Biochemist: The target is a DUF4783 domain-containing protein from Bacteroidota: MYRVLSIFLLAGLCQLQAGAQIIPDGMGDAFGKGDAKALSAFFHESLEMTITGTDHHVSKAQATRILDSFFKSNPPLAFQVSFEGLKENSKYAIGTLKTENNTYRVNIFFLDREKQKLIYYLTIEKASLYELEP

The starting nanobody, numbered sequentially, is: QVQLVESGGGLVQPGGSLRLSCAASGIIDSIFIAGWYRQAPGKQRELVARSLTNYLLEYADSVKGRFTISRDNDKSTVYLQMNSLKPEDTAVYYCNILYSVRGKIGNYDSWGQGTQVTVSS

Folding the sequences together gives this model.
Amino acid sequence: MYRVLSIFLLAGLCQLQAGAQIIPDGMGDAFGKGDAKALSAFFHESLEMTITGTDHHVSKAQATRILDSFFKSNPPLAFQVSFEGLKENSKYAIGTLKTENNTYRVNIFFLDREKQKLIYYLTIEKASLYELEP
Amino acid sequence: QVQLVESGGGLVQPGGSLRLSCAASGIIDSIFIAGWYRQAPGKQRELVARSLTNYLLEYADSVKGRFTISRDNDKSTVYLQMNSLKPEDTAVYYCNILYSVRGKIGNYDSWGQGTQVTVSS
Repeated sequence: MYRVLSIFLLAGLCQLQAGAQIIPDGMGDAFGKGDAKALSAFFHESLEMTITGTDHHVSKAQATRILDSFFKSNPPLAFQVSFEGLKENSKYAIGTLKTENNTYRVNIFFLDREKQKLIYYLTIEKASLYELEP
Repeated sequence: QVQLVESGGGLVQPGGSLRLSCAASGIIDSIFIAGWYRQAPGKQRELVARSLTNYLLEYADSVKGRFTISRDNDKSTVYLQMNSLKPEDTAVYYCNILYSVRGKIGNYDSWGQGTQVTVSS
């Protein structure tokens, strides 16, 4: 009689484990809603941005306006973090931003400053066909 | 797979200059973080210079003001301009990068042969 063994196996199977999270709380939601003002709370005072092939070296305020313009032109549908990592002491995250127009690859790079992770480099580039495969 | 090739080393007198190059081969989209490292005989490899962006640059205290890291993302190449060289700068120099390919981050986690810099009196 082997009926008892079936009861123990499913306790943890349906849980998706969030690993140690590099991306700040609320950032993913702000990307998914196209809320550049909410995202600006995570910006370093100046930062680098690459938006669809155009490089910017800008203040927080200028970065917010550029990003708001991008979201207005490309209304987001969804944002999902696909990878988080370290290169020595530099933290980064990679996400996919689906919009009404295209799917975009988002790379986010952080500086640690007084217990905060602040974005110093943000890229948004159109995803390639390889990135769109099922 | 990405390969990194360091070049530009050589023998120079104290006070001389060298320009090192690190070229990435293969298909990459961008270089995000680039670093130059060195290893002298009997010592551990140490960070010399790091580029977090074109504008956020970090240097070891021993080379600050003498060395300049730069990059050309269009050529997938990282540079180290070394001025006012000292015998203490004698080492094999290596580069390493964080890069992207098709939306995925690649971390170059091995070391090539490097390029020898020898500063002799």

Structural biologist: Every structure and effect here comes from comparing computed predictions, not from measurement.

Biochemist: If N107->W is made in the binder, is binding predicted to suffer?

Structural biologist: No, it should hold steady, so the start remains the running best. In CDR3, asparagine hydrogen-bonds to target K87. Tryptophan instead lies against target Y92, I94 and F109 and hydrogen-bonds to the target's own N107. The pose shifts and binder D109 gains a salt bridge to K87, but binder R102 and I105 lose their packing, perhaps cancelling the gains.

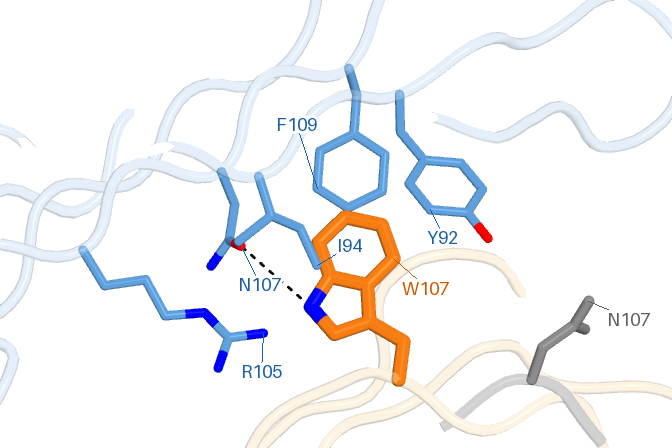
N107->W near target Y92, I94 and F109, with the old binder overlaid on the new pose; old side chain gray, new orange, target blue. Throughout, dashed lines are the polar contacts of just the one model drawn; the text follows the consensus of the predictions, so the two can differ.

Biochemist: Is L52->I predicted to improve on the running best?

Structural biologist: No, it is a large step backward. This CDR2 leucine rests against target Y120, and isoleucine leaves no reliable pose. The starting interface may be sensitive to branching nearer the backbone here.

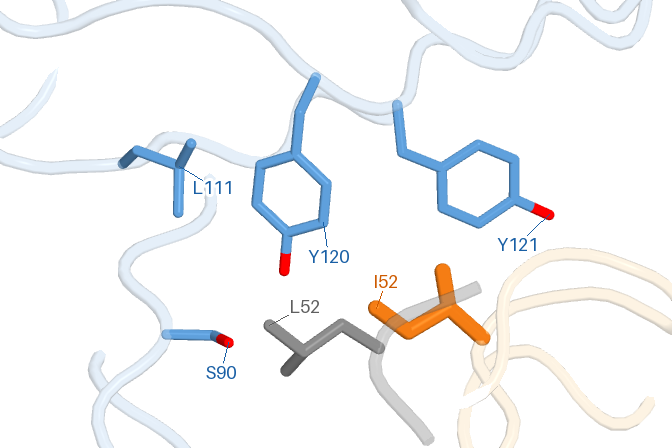
L52->I near target S90, L111, Y120 and Y121.

Biochemist: Is Y55->T bad news for binding?

Structural biologist: Yes, the predicted loss is large. The CDR2 tyrosine lies against target E48 and H57, while the threonine design cannot be placed confidently. Threonine probably lacks the reach and flat surface of a ring.

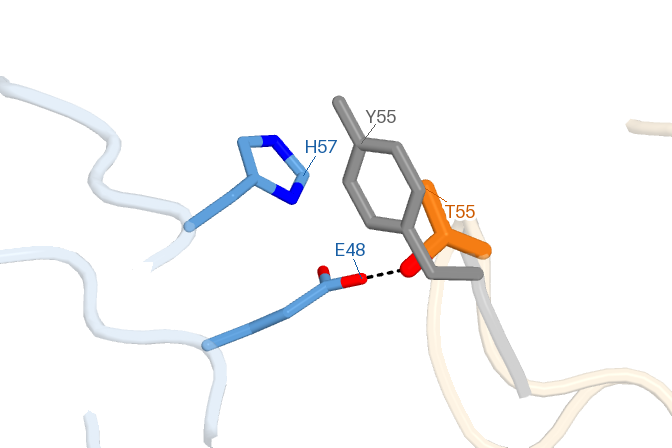
Y55->T near target E48 and H57.

Biochemist: How does T53->K look for binding?

Structural biologist: Poor; predicted binding deteriorates sharply. This CDR2 threonine nestles among target E48, Y120 and Y121, and lysine yields no dependable pose. Despite the nearby acid, it may simply be too long.

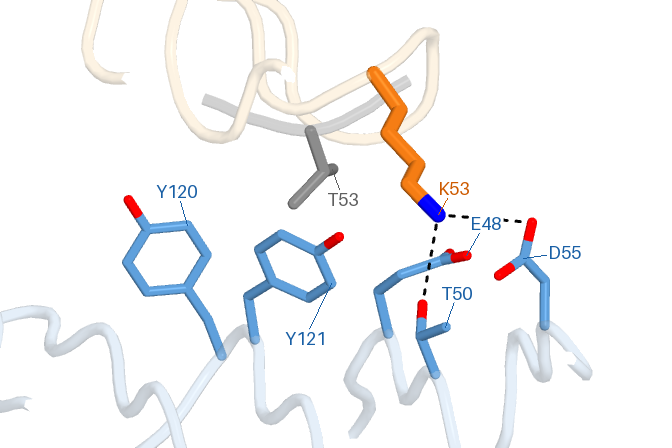
T53->K near target E48, Y120 and Y121.

Biochemist: Should L52->V bind worse than the running best?

Structural biologist: Yes, much worse in the prediction. Leucine's contact with target Y120 gives way to an uncertain pose. Valine is shorter and may not reach that ring.

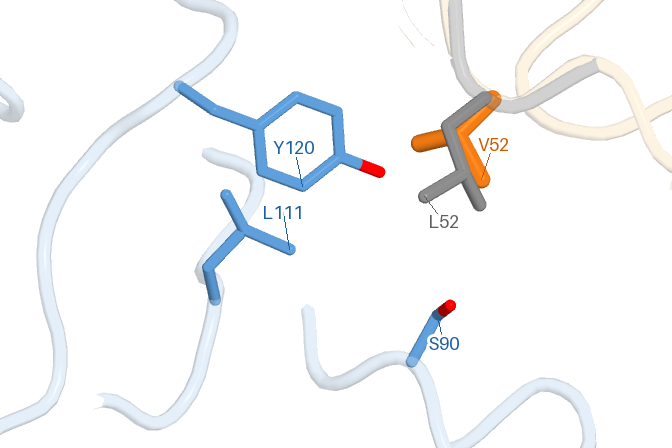
L52->V overlaid on the earlier pose, near target S90, L111 and Y120.

Biochemist: Would R102->I hurt binding?

Structural biologist: No, predicted binding improves, making this the running best. The CDR3 arginine leans on target Y130, whereas isoleucine has no consistent partner, so the benefit looks indirect. In the shifted pose, binder N54 gains a backbone hydrogen bond to target E48, L98 meets target F109, and S100 hydrogen-bonds to target R105. Binder I105 leaves target Y92 and I94, and binder N107 lets go of K87.

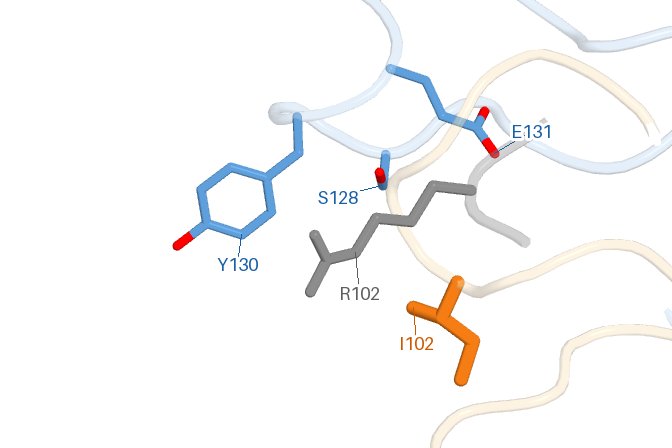
R102->I near target S128, Y130 and E131.

Biochemist: Is adding G106->S an improvement?

Structural biologist: No, the predictions are roughly equal, so it is not kept. The CDR3 glycine makes a backbone hydrogen bond to target R105, while serine only grazes target F83 and I94. A small side chain seems tolerated without adding much.

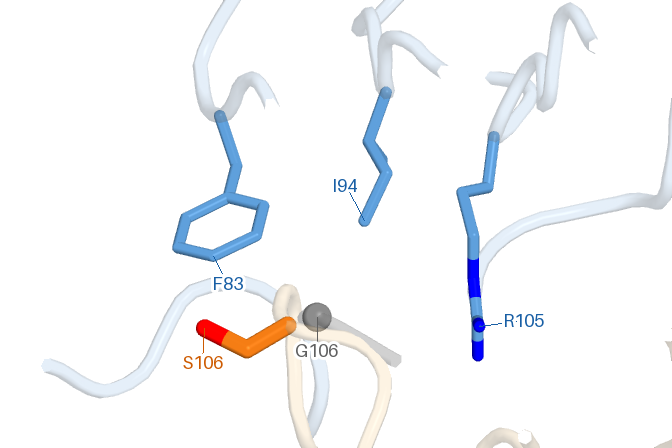
G106->S near target F83, I94 and R105.

Biochemist: With R102->I in place, is L52->I bad news?

Structural biologist: Neither good nor bad for predicted binding, and leucine stays. Both residues contact target Y120. In CDR3, K104 gains a backbone hydrogen bond to target R105, while I105 and N107 lose contacts with target E131 and R105, respectively. The earlier penalty thus depends on context; perhaps the shifted pose is more forgiving.

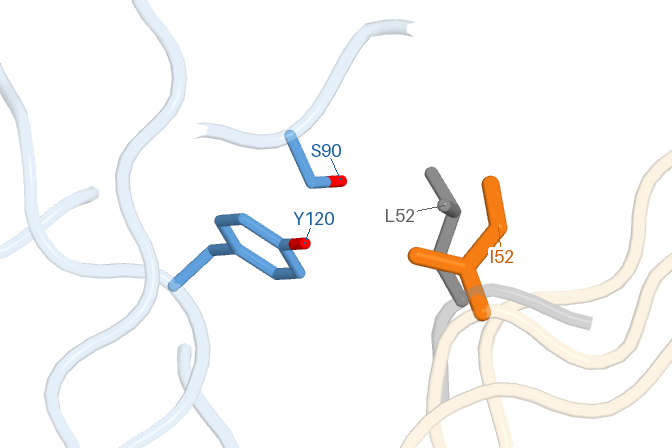
L52->I near target S90 and Y120.

Biochemist: What is the outlook for D109->Y?

Structural biologist: Poor; modelled binding weakens. This CDR3 aspartate forms a salt bridge with target K87, which tyrosine replaces with packing against K87 and E88. Binder R50 gains a hydrogen bond to the E88 backbone, but binder I33, N96 and L98 all lose K87. The negative charge probably holds that lysine among its partners.

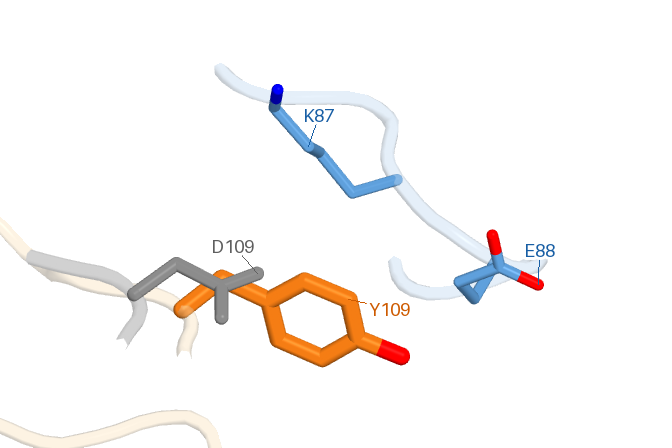
D109->Y near target K87 and E88.

Biochemist: Should N54->Y bind worse than the running best?

Structural biologist: No, it should bind about the same, and it is not adopted. The CDR2 asparagine's backbone hydrogen bond to target E48 becomes a glancing contact, and binder S100 loses its bond to target R105. Neither bond appears essential.

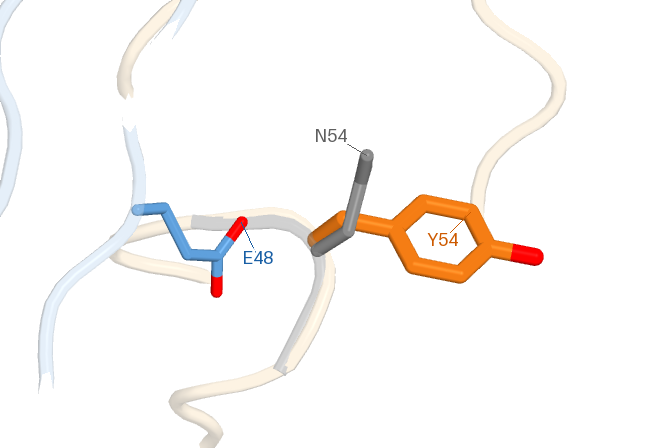
N54->Y near target E48.

Biochemist: If T53->F is made, does binding suffer?

Structural biologist: Yes, it is predicted to. Phenylalanine keeps target Y120 and Y121 and reaches target F109, but gives up threonine's hydrogen bond and packing with E48. Binder N54 loses its bond to E48 too. Together with the lysine result, this suggests a site suited to something small and polar.

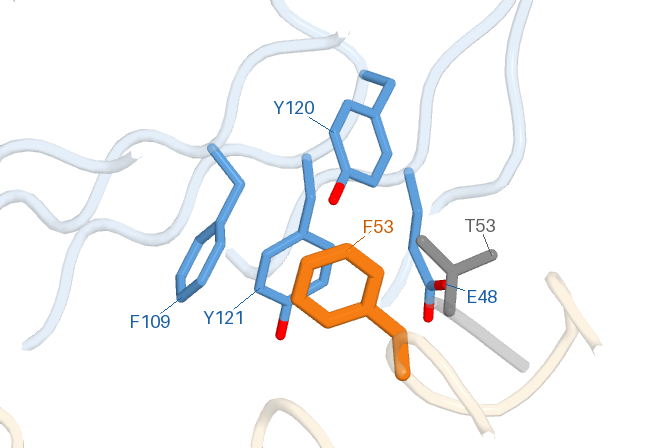
T53->F near target E48, F109, Y120 and Y121.

Biochemist: Does S100->N improve on the running best?

Structural biologist: No, it is predicted to be roughly equal, so serine stays. That CDR3 serine hydrogen-bonds to target R105; asparagine merely brushes R105 and Y130. Binder D29 gains a hydrogen bond to target Y130, while binder F32, N54 and L98 each lose a contact. The contacts do not explain why this comes out even.

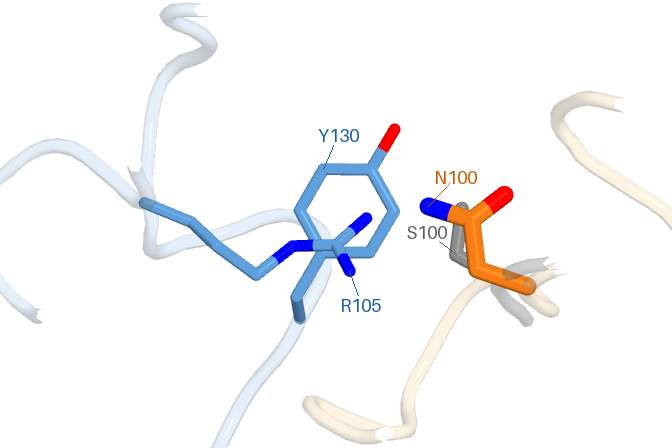
S100->N near target R105 and Y130.

Biochemist: Is N107->D bad news for the binder?

Structural biologist: Yes, predicted binding drops. In this pose, asparagine sits against target Y92 and I94 and hydrogen-bonds to target R105 and N107. Aspartate keeps all but the R105 bond, and binder I105 loses target E131. A charge is probably costly against this largely hydrophobic patch, even with an arginine nearby.

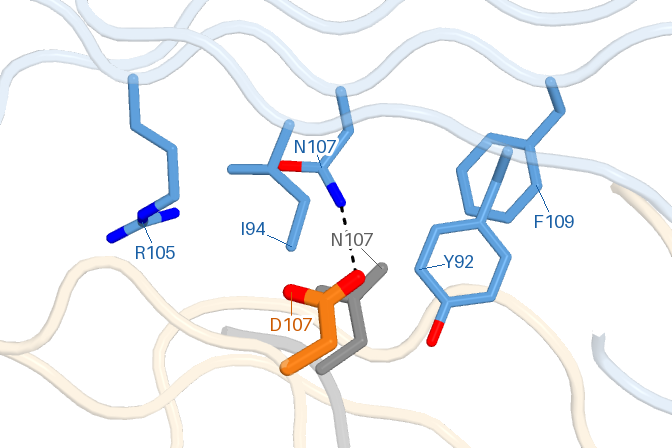
Binder N107->D near target Y92, I94, R105, N107 and F109.

Biochemist: How does Y55->H look?

Structural biologist: Unremarkable, with predicted binding unchanged, so tyrosine stays. Histidine still lies against target H57 and trades packing on E48 for a hydrogen bond. A polar ring may be enough here, although the threonine comparison comes from the starting design.

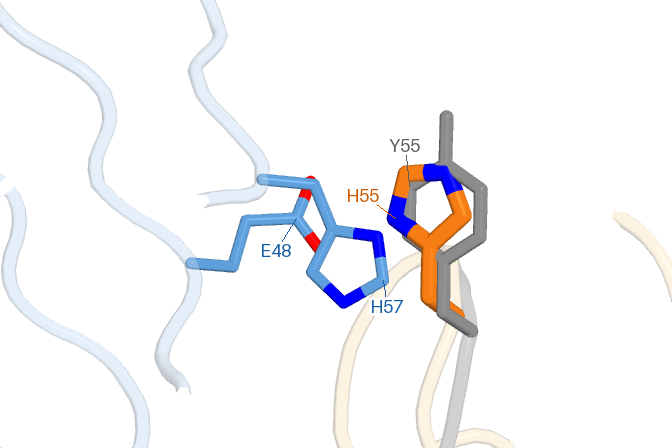
Y55->H near target E48 and H57.

Biochemist: Should N107->L bind worse than the running best?

Structural biologist: No, it should bind better, and it becomes the running best. Leucine gives up the hydrogen bonds to target R105 and N107, keeps Y92 and I94, and adds target F109. Binder K104 gains a backbone bond to R105, while the N54, L98 and S100 contacts gained with R102->I disappear. Nonpolar packing seems to outweigh those losses. Tryptophan reaches the same patch without benefit, but is bulkier and lacks R102->I alongside it.

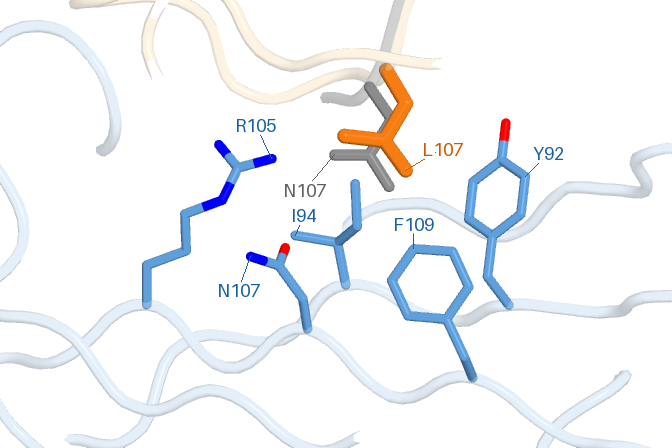
Binder N107->L near target Y92, I94, R105, N107 and F109.

Biochemist: Which design is best overall?

Structural biologist: R102->I + N107->L, which has a confident modelled interface and is predicted to bind far better than the start: QVQLVESGGGLVQPGGSLRLSCAASGIIDSIFIAGWYRQAPGKQRELVARSLTNYLLEYADSVKGRFTISRDNDKSTVYLQMNSLKPEDTAVYYCNILYSVIGKIGLYDSWGQGTQVTVSS

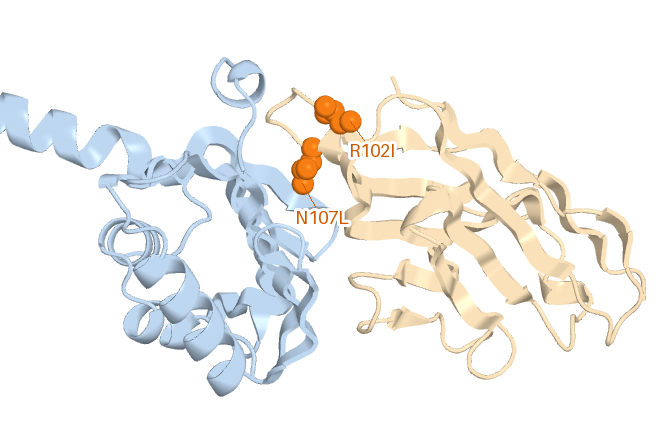
The final complex, with the target pale blue, the binder pale orange and the changed side chains as orange spheres.

Biochemist: What does this target want from a binder?

Structural biologist: The predictions favor a medium-sized hydrophobic residue at binder position 107, covering target Y92, I94 and F109, and an acid at 109 pairing with target K87. Binder I33, N96 and L98 also surround that lysine, while F32 meets target N107, F109 and Y121, and framework Y37 joins R50 at target E88, though these positions are untested.

In CDR2, they favor leucine at 52 against target Y120, a small polar residue at 53 among E48, Y120 and Y121, and a polar ring at 55 beside H57. Isoleucine is preferred to arginine at 102, apparently through the pose, and positions 54, 100 and 106 show some tolerance. They argue against aspartate at 107, bulk at 53, losing the salt bridge at 109 and, at least in the starting design, beta-branched residues at 52 or 55.